Student: The target is a DUF5615 domain-containing protein from Actinomycetota, possibly just one domain of it, and the binder is an 87-residue minibinder.

Target: MRLLLDEMLSRSIAEGLRRRGHDAIALTEDPSWVSLGDAEVLDLARTERRALVTNNVADFRALHLQATEPSAAGHFGIIFLSSRRRRRKSDTGPIIKALEEMLATHAQDDALANSEAWL

Starting binder: PPPLTREERQKLRLRREYREQPEEWIRKARRMRRDIKERGDPEALRLAEAFLAALEAGDYDSPALDPEVYNALAEALALIQSRAFLQ

The two are predicted to dock like this:
């Protein structure tokens, strides 16, 4: 499974996952992605065959419902950070470990296709 | 100046929506509080009550209405929906 990290997540998470042999990239690593809206971010993730990692539960749950309607394009998964995980750029270690554990049980790119998961 | 982050844009969008559609947001907040009071945890209920109170007071810049709070409420509702589906 390949990951795209939403803008609010530190790029250090993606870098740490790559050092551990995983295919992960953060939106903050490409300047051309800085102005994308939520729907465009999910479409980018779909086009890249990546699961999206985000703490924006409300907006992406709404987009998930739209993307999974009949005839909609779908997506390769949305992984929500639980509010208990407090999003902080300095607190990347626990997030990296949790994502690595999920990746270990979800090897295929489509393992979370059209699904929501919680970290 | 650097462009706004998506998080900053979400905050501004939500504040605009609260001001432009306050009655719709109050109805939504009342439904969220009701569902969380019946089936959610006490911390989520405190957040939902503060969220609704801020909307009813017209305090649209309140930290109780920040995206982080709204996302925590959405998470609480998703958990409730998951348990109801399994029953």

What is the site like?

Tutor: It includes the target's acidic D6, E7, D38 and D59, a stretch from N55 to A58, and R61, S82, S83 and W118. The binder meets it mainly with helices 1 and 4. All structures and effects here are a model's predictions, plausible but unmeasured.

Student: What would you expect from N71R+E75R in the binder?

Tutor: N71 hydrogen-bonds to the backbone of target N55, V57 and A58, while E75 hydrogen-bonds to target S83 and packs against S82 and W118. Expect much weaker binding, with no reliable pose. Long, positive arginines may not fit these polar contacts, though either could be responsible.

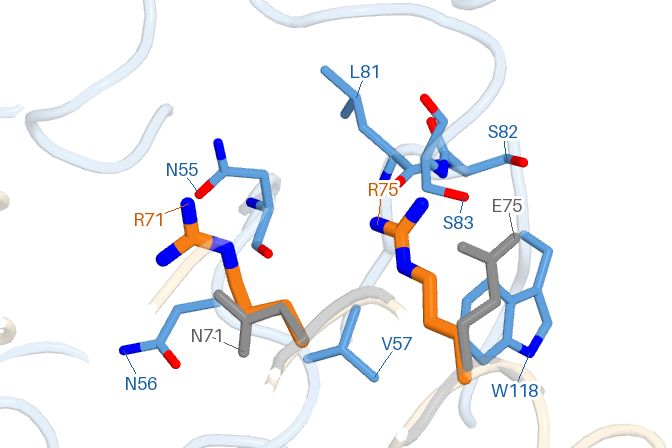
N71R+E75R laid onto the earlier pose near target N56, V57, S83 and W118, with old side chains gray, new ones orange and target residues blue. In every panel, a dashed line is a polar contact in that particular model; only those that persist from model to model count as bonds in the text.

Student: Does N71D+I80E strengthen the hold?

Tutor: N71 makes those backbone bonds, and I80 has no lasting target contact. No, predicted binding gets far weaker, and the model cannot place the binder confidently. Both mutations add negative charge, but their effects cannot be separated.

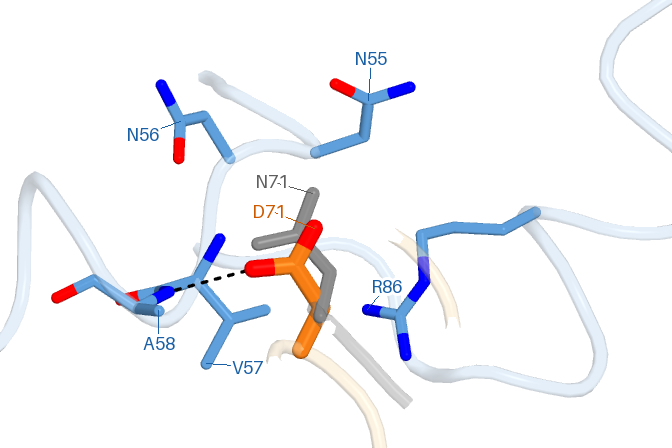
N71D beside target N55, N56, V57, A58 and R86.

Student: Is E24V+N71D likely to hurt?

Tutor: E24, in helix 2, makes no regular target contact, whereas N71 is in the interface. Yes, it likely hurts greatly, leaving no dependable pose. N71D is shared with the previous mutant, but neither tests it alone.

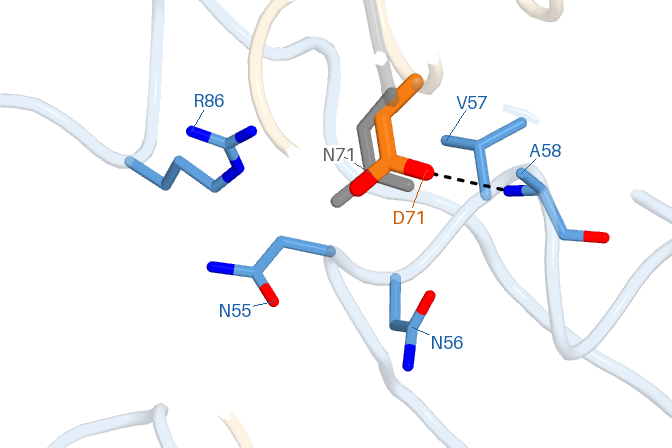
N71D with target N55 to A58 and R86.

Student: What happens with A78S?

Tutor: A78, in a binder loop, packs against target R61 and W118. Binding probably deteriorates. Serine keeps R61 but loses W118, and binder R6 and E75 lose contacts with target L36 and S83. A polar hydroxyl may suit that aromatic surface less well.

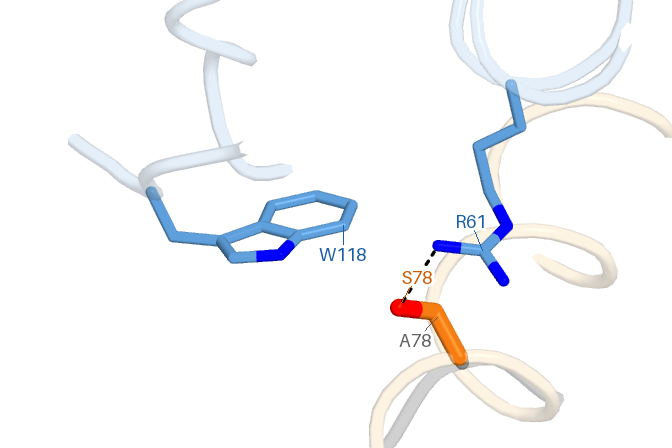
A78S next to target R61 and W118.

Student: What should I expect from R13K+E75P?

Tutor: R13 forms a salt bridge with target D59, and E75 bonds to target S83. Expect far weaker binding, without a trustworthy pose. Lysine keeps the charge, whereas proline removes the carboxylate and can distort a helix. That makes E75P the likelier cause, though it is not isolated.

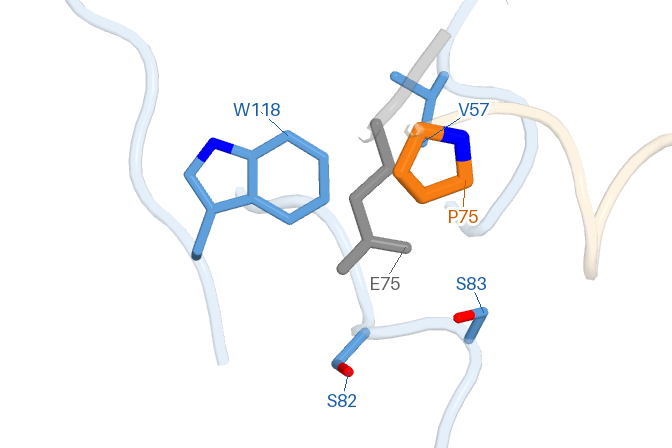
E75P near target V57, S82, S83 and W118.

Student: Does R9A+N71S tighten binding?

Tutor: R9 only grazes target E7, V34 and L36, while N71 holds the target backbone. No, modelled binding drops sharply and no convincing pose emerges. Serine may be too short for those bonds, but R9A could contribute.

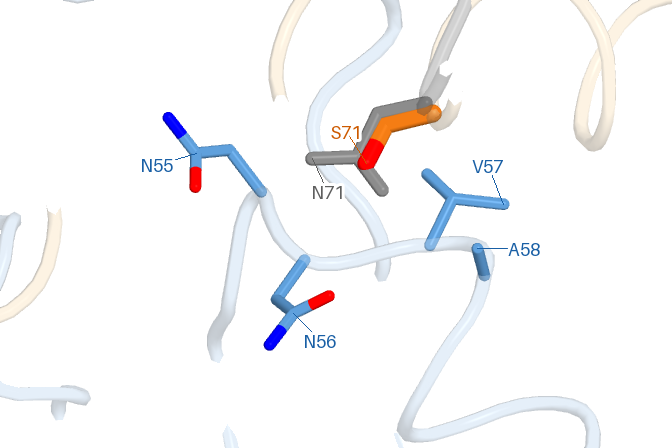
N71S laid onto the earlier pose beside target N55 to A58.

Student: Would E7F+Y70F harm the interaction?

Tutor: Binder E7 rests against target M8, and Y70 against target A58. No, the interaction probably stays the same, so the baseline stands. Both phenylalanines keep that packing, though binder R6 and E75 lose contacts with target L36 and S83. Neither the carboxylate nor the hydroxyl seems essential here.

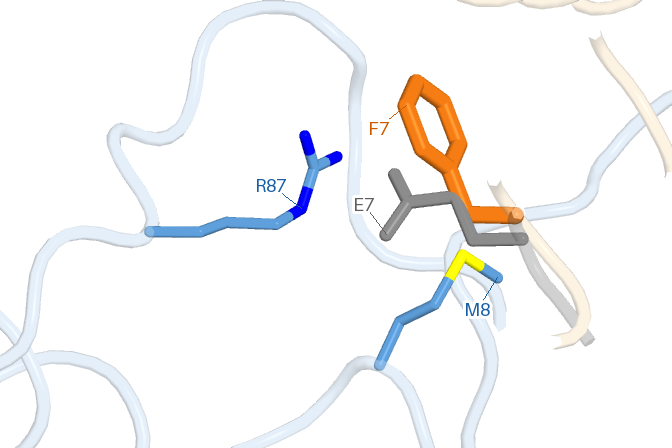
E7F near target M8 and R87.

Student: What happens when the binder carries E49R?

Tutor: E49, in helix 3, has no persistent target contact. Binding probably stays level, and the mutation is not kept. Arginine finds no partner either, which plausibly explains why reversing the charge matters so little.

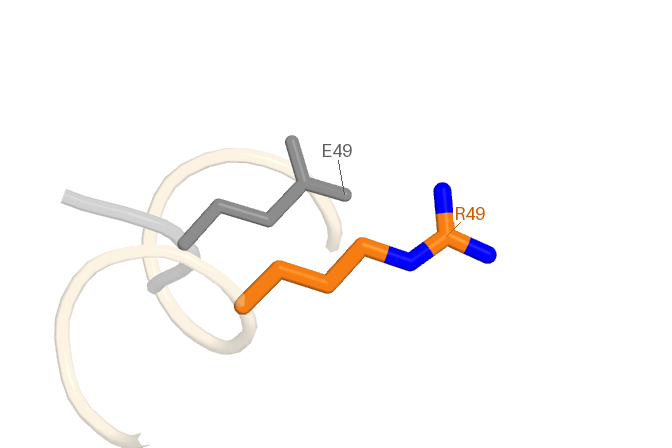
E49R, with no target residue close enough to draw.

Student: What would you expect from Q10F?

Tutor: Q10, in helix 1, hydrogen-bonds to target N56 and D59. Expect weaker binding. Phenylalanine lies against both but cannot make those bonds, suggesting that this spot needs a hydrogen-bond donor.

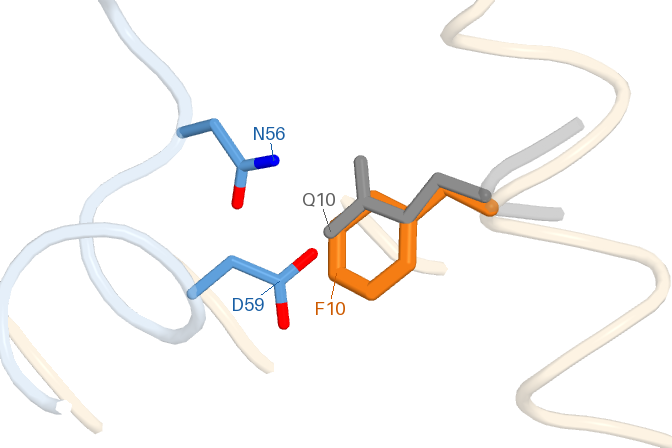
Q10F against target N56 and D59.

Student: Does R6V+Q10T strengthen the hold?

Tutor: R6 forms salt bridges with target D6, E7 and D38 and bonds to the L36 backbone, while Q10 bonds to target N56 and D59. No, predicted binding is far weaker, with no settled pose. Valine cannot pair with the acids, and threonine may not reach its partners. Either could explain it.

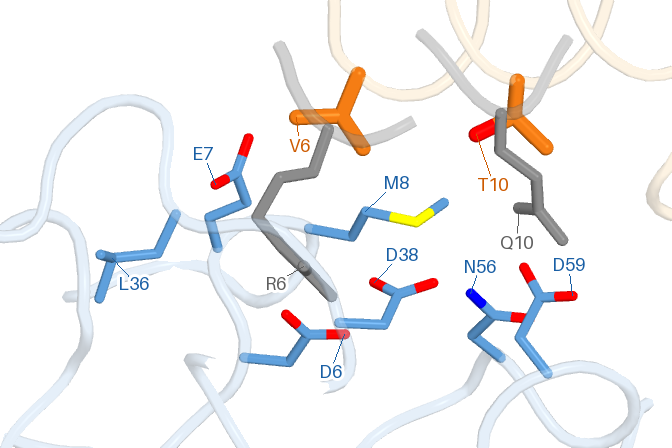
R6V+Q10T near target D6, E7, L36, D38, N56 and D59.

Student: Is R13A+A74S likely to hurt?

Tutor: R13 pairs with target D59, and A74 sits against target V57 and A58. Yes, it likely hurts. Serine retains the packing, but A13 loses the salt bridge and binder E75 stops packing on target S83. The missing bridge is a plausible cause, though not separated from A74S.

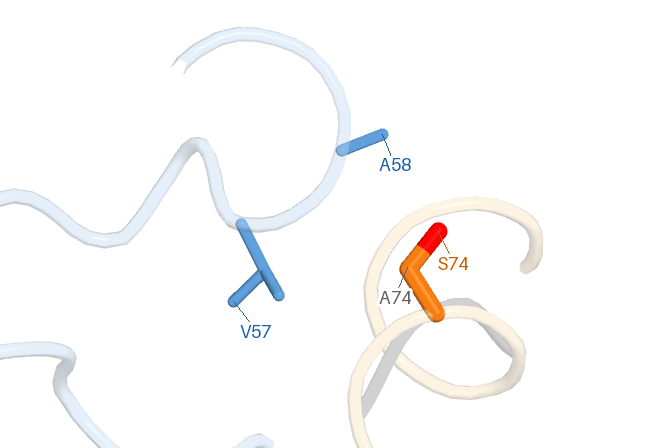
A74S against target V57 and A58.

Student: What happens with K11E?

Tutor: K11, in helix 1, has no stable target contact. Binding probably improves, and this mutant becomes the baseline. Glutamate makes no steady contact either, and binder N71, A74 and E75 each lose some packing, so the contacts do not explain the gain.

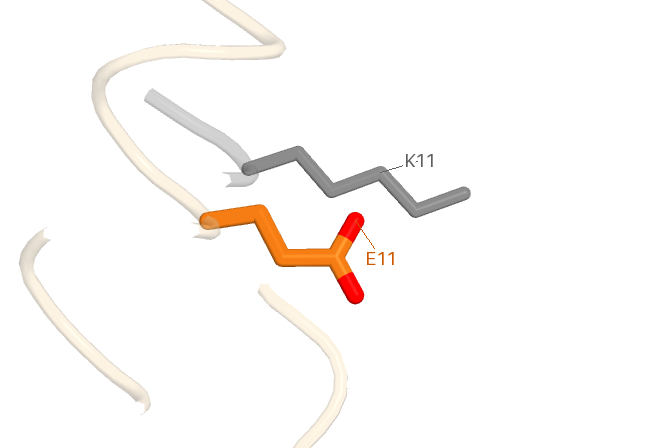
K11E, with no target residue near enough to show.

Student: What would you expect from Q10R+N71D on that baseline?

Tutor: Q10 bonds to target N56 and D59, and N71 now bonds to the backbone of target V57 and A58. Expect stronger binding, so both join K11E in the baseline. R10 keeps the N56 bond and adds a salt bridge to D59, while D71 preserves both backbone bonds. Binder E7 and E68 lose bridges to target K89 and R86.

Arginine's charge suits D59, and aspartate can accept backbone hydrogen bonds much as asparagine does, but neither earns sole credit. The earlier N71D losses evidently depended on the accompanying mutations or the background.

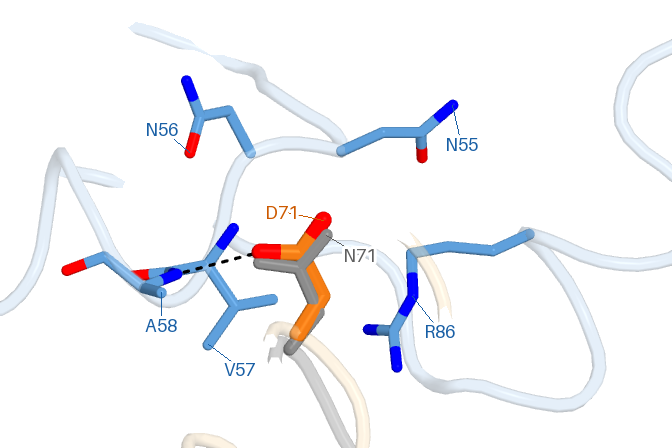
N71D alongside target N55 to A58 and R86.

Student: Does E75R+Q81E strengthen binding?

Tutor: In this baseline, E75 bonds to the backbone of target S83 and forms a salt bridge with R86. Q81 hydrogen-bonds to target R61. No, predicted binding gets much weaker. The pose shifts: E81 pairs with R61, but R75 loses S83 and R86 and bonds to the target's L119 backbone. Placing a positive charge near R86 may outweigh the new bridge.

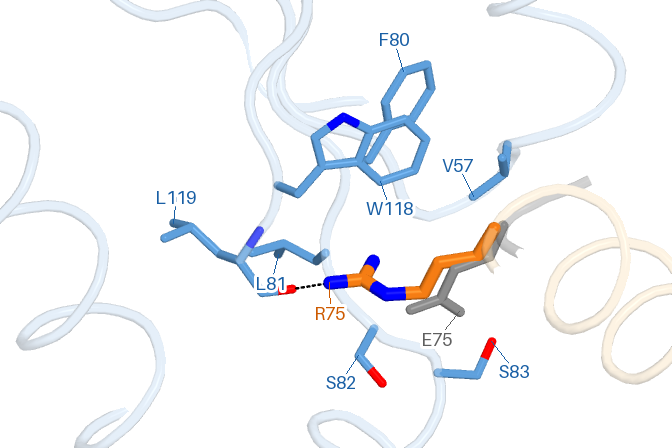
E75R among target S82, S83, W118 and L119.

Student: Would R6I+D71H hurt?

Tutor: R6 bridges to target D6 and D38, and D71 holds the backbone of target V57 and A58. Yes, it likely hurts severely, and no credible pose remains. Isoleucine lacks the charge and histidine may crowd the backbone, so two anchors may be lost together.

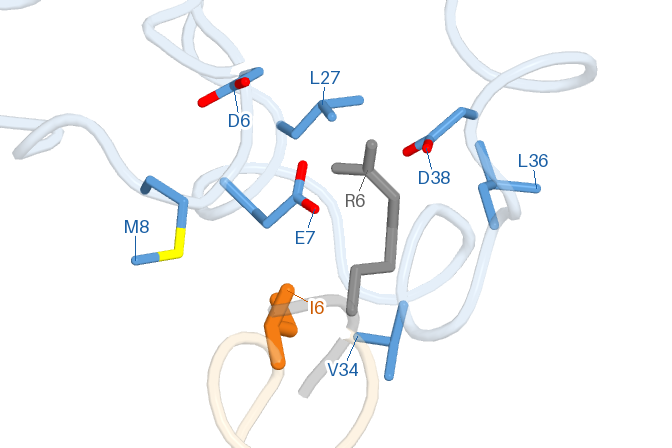
R6I near target D6, E7, L36 and D38.

Student: What happens with R13Q?

Tutor: R13 still pairs with target D59. Binding probably deteriorates. Glutamine makes no lasting target contact, and binder E7 loses its packing on target M8. This single mutation suggests that arginine's charge and reach matter even with R10 sharing D59.

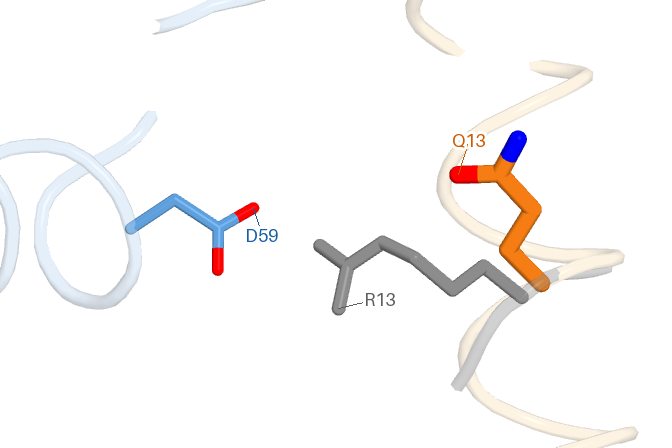
R13Q near target D59.

Student: What would you expect from A78S+S82F?

Tutor: A78 packs against target R61 and W118, while binder S82, in helix 5, has no steady target contact. Expect stronger binding, and both are kept. S78 only brushes R61, but F82 packs against target A58, R61 and A62. Binder L77 gains a backbone bond to R61, L79 meets target H64, and binder E7 regains target K89. Binder Q81 loses R61, and A74 loses target V57.

Since A78S alone was unfavorable in the starting design, the ring's added packing is the likelier benefit, although S82F is never tested alone.

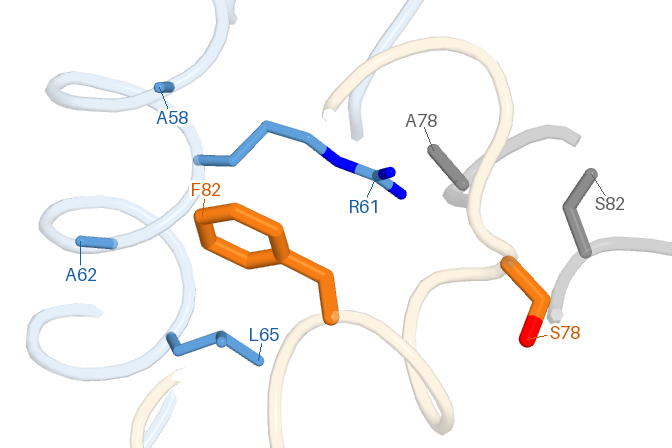
S82F+A78S near target A58, R61, A62 and L65, with the old binder laid onto the new pose.

Student: Which design is best overall?

Tutor: The one carrying Q10R+K11E+N71D+A78S+S82F. Its modelled interface is confident, and its predicted binding is far better than at the start.

Final binder: PPPLTREERRELRLRREYREQPEEWIRKARRMRRDIKERGDPEALRLAEAFLAALEAGDYDSPALDPEVYDALAEALSLIQFRAFLQ

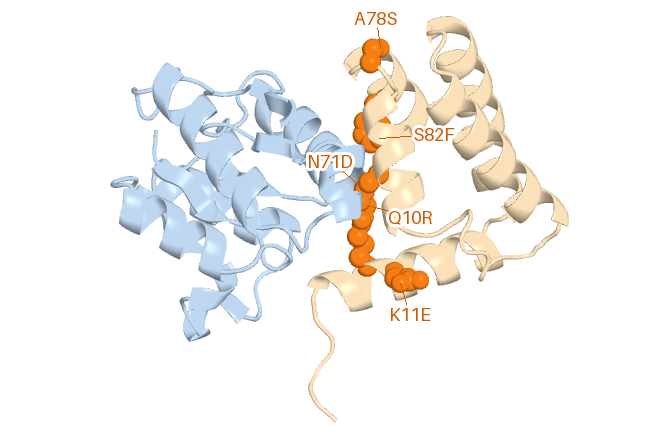
The final complex, with the target pale blue, the binder pale orange and side chains that differ from the start as orange spheres.

Student: What does this target want from a binder?

Tutor: The predictions favor long, positive side chains on helix 1: R6 for target D6, E7 and D38, and R10 and R13 for target D59. On helix 4, they favor aspartate or asparagine at 71 for the backbone of target V57 and A58, and glutamate at 75 for target S83 and R86. Binder positions 70 and 74 pack against target A58, with either tyrosine or phenylalanine at 70. Helix 5 offers nonpolar packing, with F82 on target A58, R61 and A62, supported by binder L79, R83 and L86 along target A62, H64 and L65. Glutamate at 11 is favored for unclear reasons.

They argue against phenylalanine at 10, a neutral residue at 13, and A78S on its own. On evidence from paired mutations only, they also discourage nonpolar residues at 6, arginine, histidine or serine at 71, and arginine or proline at 75.